Changing a nanobody against a HutD/Ves family protein

The target is a HutD/Ves family protein from Gammaproteobacteria, possibly a single domain of it.

Target sequence: MIELIRADQYTKMLWKNGAGFTLEIARSQGEADFDWRISMADVTTSGPFSLFPNKQRIISVLDGQGIVLHVDELPAKTLNQGDIFAFHGESQVQSELVNGAIRDLNLISVHDKFHRTLILSGFCFLKIAKI

Starting nanobody, numbered sequentially along the chain: QVQLQESGGGLEQAGDSLRLSCAASGLIPSIDYAGWFRQAPGKEREFVAYIDLSDGRTYYTNSVKGRFTISRDNAKNTVYLQMNSLKPEDTAVYYCAREEVERLRRGRIFTLYWGQGTQVTVSS

All structures and binding outcomes here are a model's predictions of each variant's interface, not measurements.

1. Q: In the binder's CDR3, G107 grazes target G82 and D83. F110 lies against target K77, L79, D83 and F85, and its backbone hydrogen-bonds with I84 and A86. Is predicted binding better after G107F+F110W, or not? A: It's worse. The model cannot place this bulkier variant confidently, so contacts offer no explanation. The starting design remains the incumbent.

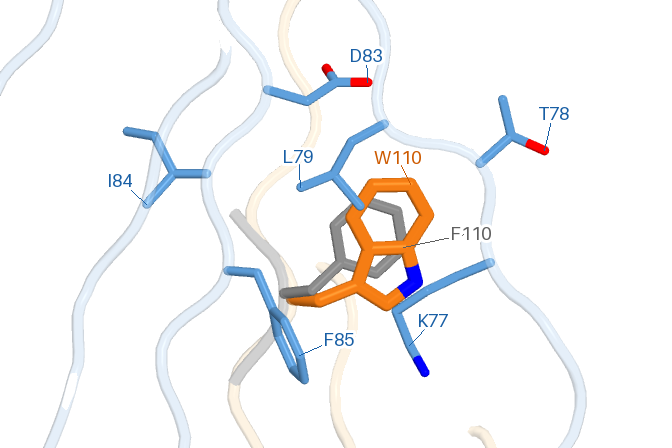
F110W beside target K77, L79 and F85, with the old side chain gray, the new one orange and target residues blue. Only one of the repeated predictions is pictured each time, with dashes for its possible hydrogen bonds; the description keeps to bonds found in a majority of the models.

2. Q: CDR3's R108 forms a salt bridge with target D83 and hydrogen bonds to T78, D83 and I84. True or false: R108K+F110W, which also enlarges the ring against target L79 and F85, is predicted to cost binding. A: True, predicted binding falls. Lysine keeps the charge, but no reliable pose shows which change is responsible.

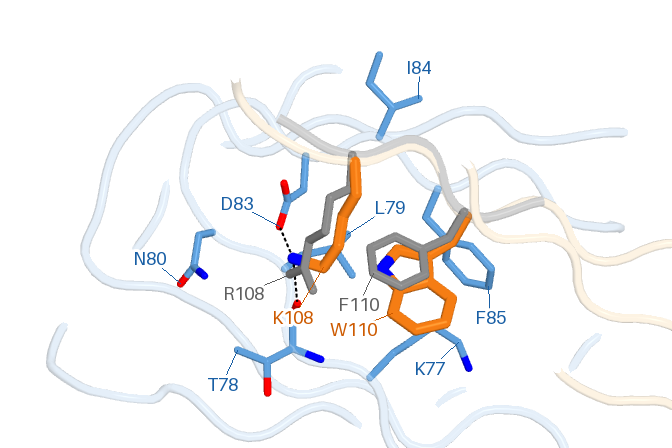
F110W and R108K near target T78, L79, D83 and F85.

3. Q: CDR1's Y33 rests on target P75, and CDR3's E99 forms a salt bridge with target K77. Hypothetically, would Y33L+E99I make modelled binding worse or better? A: Better, the model predicts, and this becomes the incumbent. L33 keeps the P75 contact, I99 touches target L74 and K77, and binder D32 takes over the salt bridge. The pair may add nonpolar packing while leaving K77's charge balanced.

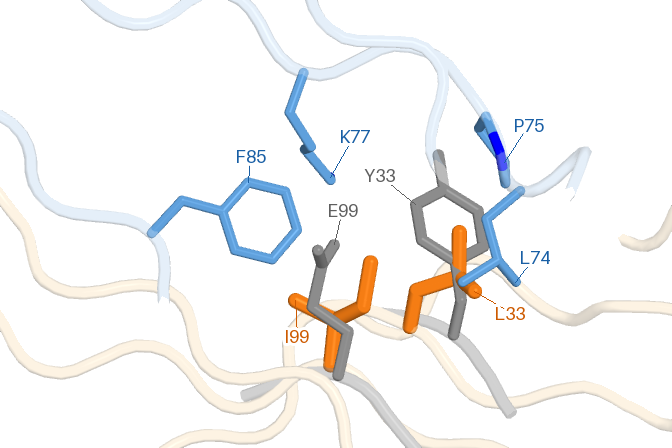
E99I and Y33L beside target L74, P75 and K77.

4. Q: CDR1's D32 now pairs with target K77, while CDR2's Y50 leans on target P75. Is D32L+Y50E predicted to bind more weakly than the incumbent, or more strongly? A: Much more weakly, by prediction, and no dependable pose emerges. Leucine cannot form the salt bridge, and glutamate would put a charge against a nonpolar proline ring. Either could matter.

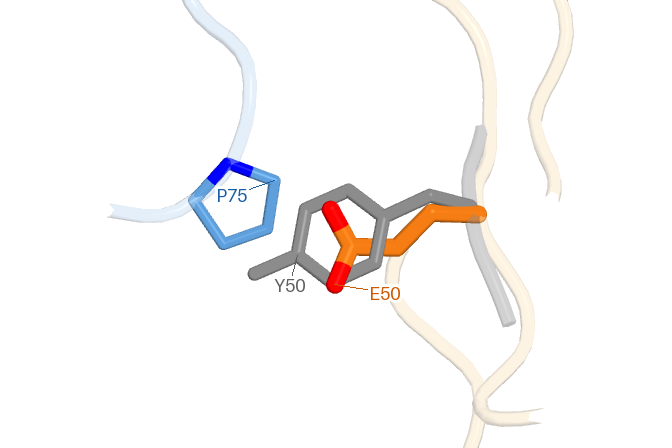
Y50E, laid onto the incumbent's pose, beside target P75.

5. Q: In CDR3, I99 touches target L74 and K77, and I109 touches target I84. Say whether I99E+I109L hurts or helps computed binding. A: Neither, by prediction, so the incumbent stays. L109 still meets I84, and E99 reclaims the K77 salt bridge from D32. Either acid seems able to serve, which cautions against crediting I99 alone for variant 3.

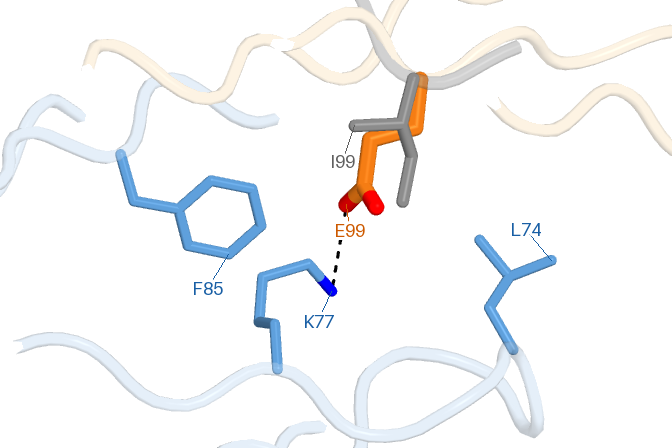
I99E near target L74, K77 and F85.

6. Q: Binder G107 still only brushes target G82 and D83, and F110 sits against target K77, L79 and F85. With L33 and I99 in place, what is G107F+F110W expected to do to binding? A: Likely enhance it, and both changes carry forward. F107 reaches target G82 and L120. W110 adds target D83 and keeps the backbone bonds to I84 and A86. The larger rings probably bury more surface. This pair fared worse in variant 1, so its value appears to depend on the rest of the binder.

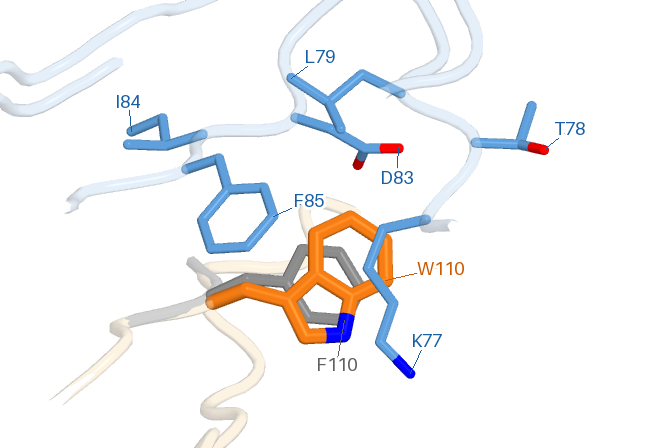
F110W among target K77, L79, D83 and F85.

7. Q: Binder L33 touches target L74 and P75, CDR2's T58 has no lasting contact, and R108 bonds with target T78, D83 and I84. Is predicted binding better after L33I+T58A+R108K, or not? A: Better, yes, making a new incumbent. I33 keeps P75, and A58 makes no steady contact. K108 retains the D83 salt bridge and backbone bonds but loses the bond to T78, while W110 leaves D83. These thinner contacts don't explain the gain, and no single change can claim it.

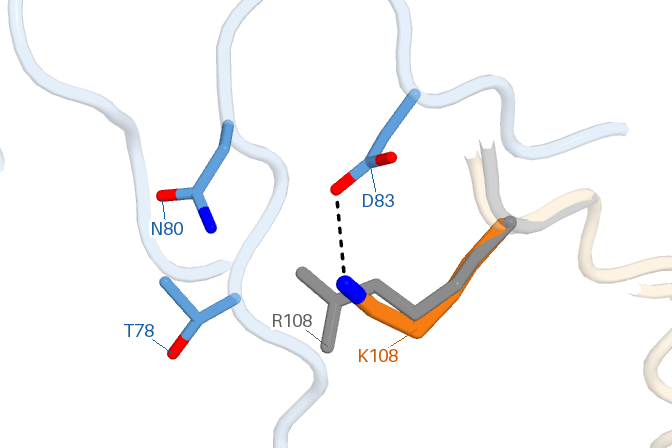
R108K near target T78, N80 and D83.

8. Q: Binder Y50 covers target L74 and P75, and I109 rests on target I84. True or false: Y50F+I109H would cost some modelled binding. A: True, the predicted loss is large, and the pose becomes uncertain. Histidine may be too polar beside I84, though the missing tyrosine hydroxyl could also count.

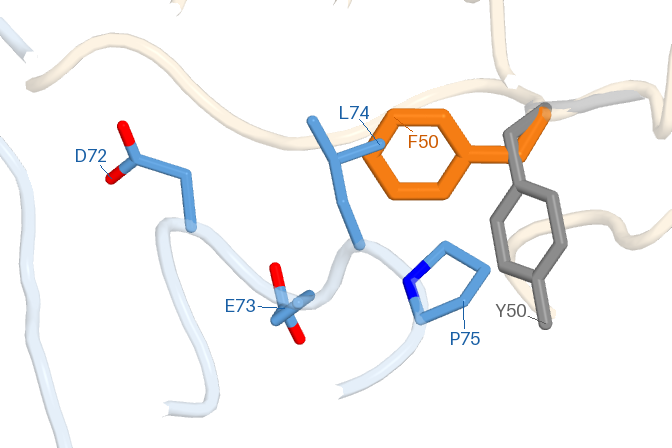
Y50F, laid onto the incumbent's pose, near target E73, L74 and P75.

9. Q: Binder K108 pairs with target D83, and CDR3's T111 touches target A86. Hypothetically, would K108F+T111R make predicted binding worse or better? A: Far worse in the model, which finds no convincing placement. Phenylalanine cannot balance D83's charge, and arginine may suit the small, nonpolar A86 poorly.

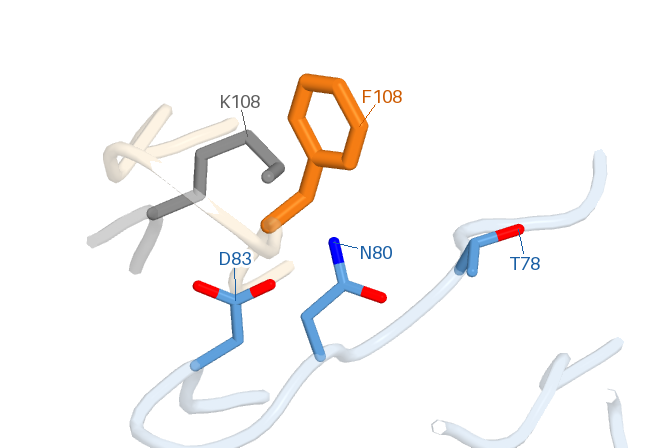
K108F, laid onto the incumbent's pose, near target T78, N80 and D83.

10. Q: In CDR3, L104 skims target L120, while L112 nestles against target L74 and F87 and shares backbone hydrogen bonding with A86. Is L104Q+L112K expected to bind more weakly than the incumbent, or more strongly? A: Much more weakly, the model predicts, with no trustworthy pose. Putting lysine's charge into a hydrophobic patch is the likelier cause, although it is not tested alone.

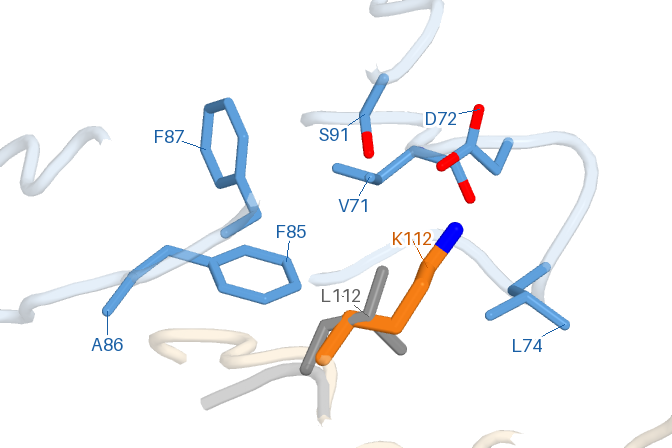
L112K, laid onto the incumbent's pose, among target V71, L74 and F87.

11. Q: Binder F107 lies on target G82, and T111 on target A86. Say whether F107L+T111F hurts or helps computed binding. A: It is predicted to hurt. L107 keeps G82, and F111 spans target A86, R116 and L120. Binder E102 gains a salt bridge with R116, I109 reaches L120 and L112 reaches target V71, while Y50 loses target L74. The mostly added contacts leave the decline unexplained.

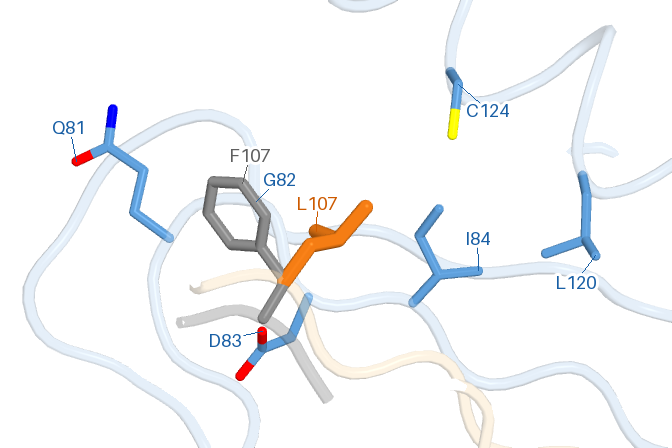
F107L near target G82, D83 and L120.

12. Q: Binder K108, T111 and L112 meet target D83, A86 and the L74/F87 patch, respectively. What is K108L+T111I+L112V expected to do to binding? A: Likely diminish it sharply, and the model settles on no clear pose. Leucine removes the charge facing D83, and the shorter valine may underfill the patch.

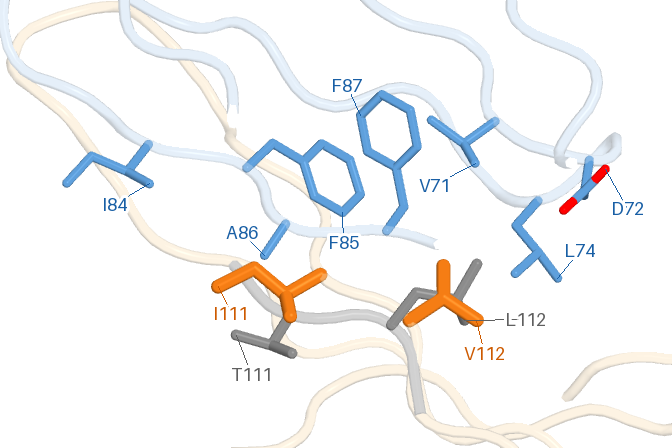
L112V and T111I, laid onto the incumbent's pose, near target L74, A86 and F87.

13. Q: The incumbent retains K108 against target D83 and T111 against target A86. Is predicted binding better after K108V+T111V, or not? A: It's far worse, with no reliable placement. Valine resembles threonine in shape, so suspicion falls on the lost salt bridge. All three variants with an uncharged residue 108 fare badly, though each also changes T111.

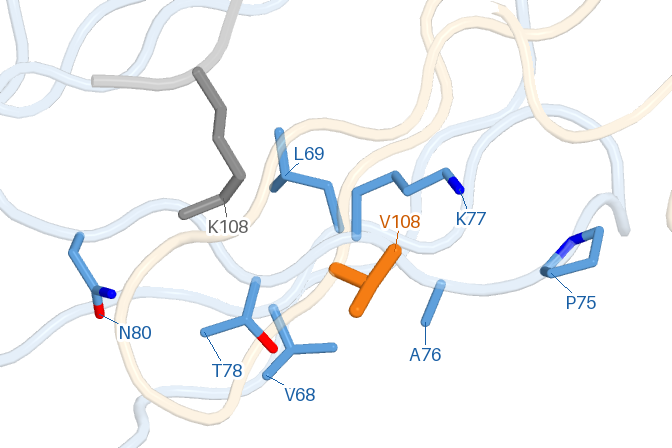
K108V, laid onto the incumbent's pose, with target K77, T78 and N80.

14. Q: Binder D32 balances target K77, and I99 presses against target L74 and K77. True or false: D32Q+I99G is expected to cost binding. A: True, a steep loss is predicted, and the pose is unresolved. Neither position now offers K77 an acid, and glycine gives up the packing and may loosen CDR3.

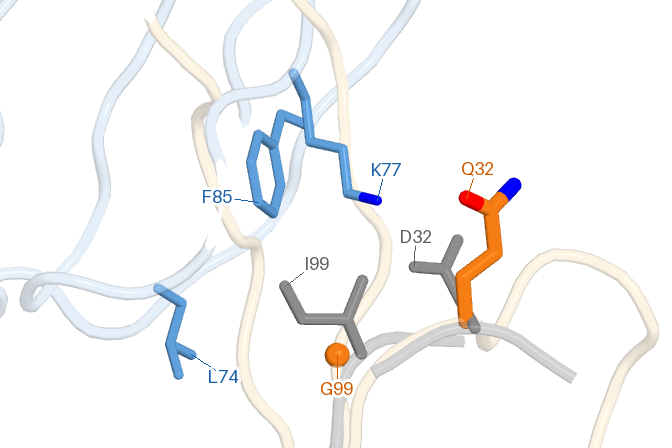
I99G and D32Q, laid onto the incumbent's pose, near target L74 and K77.

15. Q: Binder D32 holds the salt bridge to target K77, and I109 contacts target I84. Hypothetically, would D32G+I109V make modelled binding worse or better? A: Worse, by prediction. V109 still touches I84, but G32 has no steady partner. The missing salt bridge is a plausible cause, consistent with variants 4 and 14, though valine's smaller size may contribute.

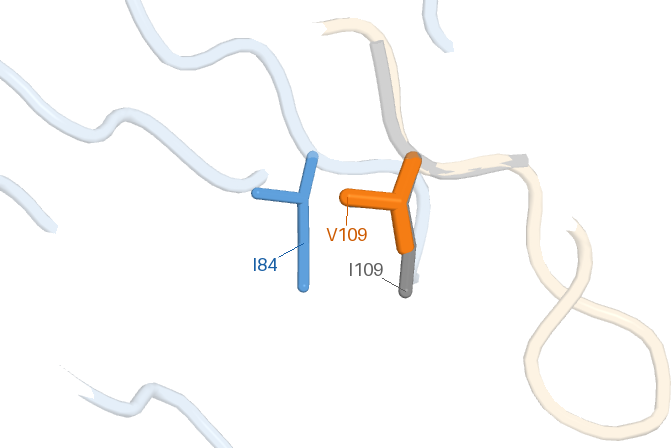
I109V beside target I84.

16. Q: Binder I33 sits on target P75, and F107 on target G82. Is I33V+F107Y predicted to bind more weakly than the incumbent, or more strongly? A: Probably neither, as the predictions are roughly equal. Both contacts persist, suggesting room for these modest changes. The incumbent stays.

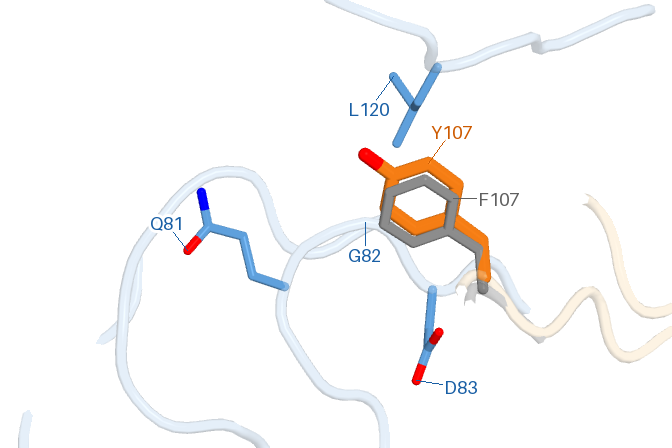
F107Y near target Q81, G82 and L120.

The best design is variant 7, which differs from the start by Y33I+T58A+E99I+G107F+R108K+F110W. It is predicted to bind far better, with a confidently modelled interface.

Final sequence: QVQLQESGGGLEQAGDSLRLSCAASGLIPSIDIAGWFRQAPGKEREFVAYIDLSDGRAYYTNSVKGRFTISRDNAKNTVYLQMNSLKPEDTAVYYCARIEVERLRRFKIWTLYWGQGTQVTVSS

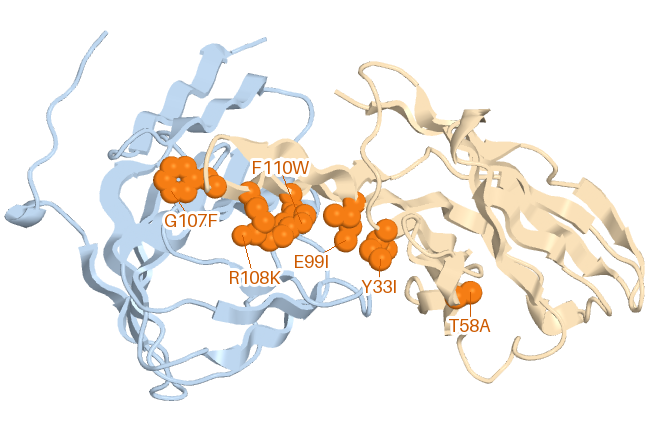
The whole final complex, with the target pale blue, the binder pale orange and side chains that differ from the start as orange spheres.

The predictions favor a CDR3 that lies along the target's D83 to H88 strand, with backbone bonds from binder positions 108, 110 and 112. They favor a positive residue at 108 for target D83, and an acid facing target K77, supplied by D32 in the best design. They also favor tryptophan at 110 against target K77, L79 and F85 and an aromatic ring at 107 over target G82, at least alongside the changes at 33 and 99.

Nonpolar packing supplies much of the rest: aliphatic binder residues at 33 for target P75, at 99 for L74 and K77, at 109 for I84 and at 112 for L74 and F87. Binder Y50 covers L74 and P75, and the small T111 sits on A86. In the framework, F37, R45, F47 and W114 meet target D72 to L74 and H88.

The predictions argue against leaving target K77 or D83 without a charged partner, putting polar or charged side chains on the hydrophobic patches, or assuming that more contacts are better. Because every variant combines changes, these preferences for individual positions remain inferences.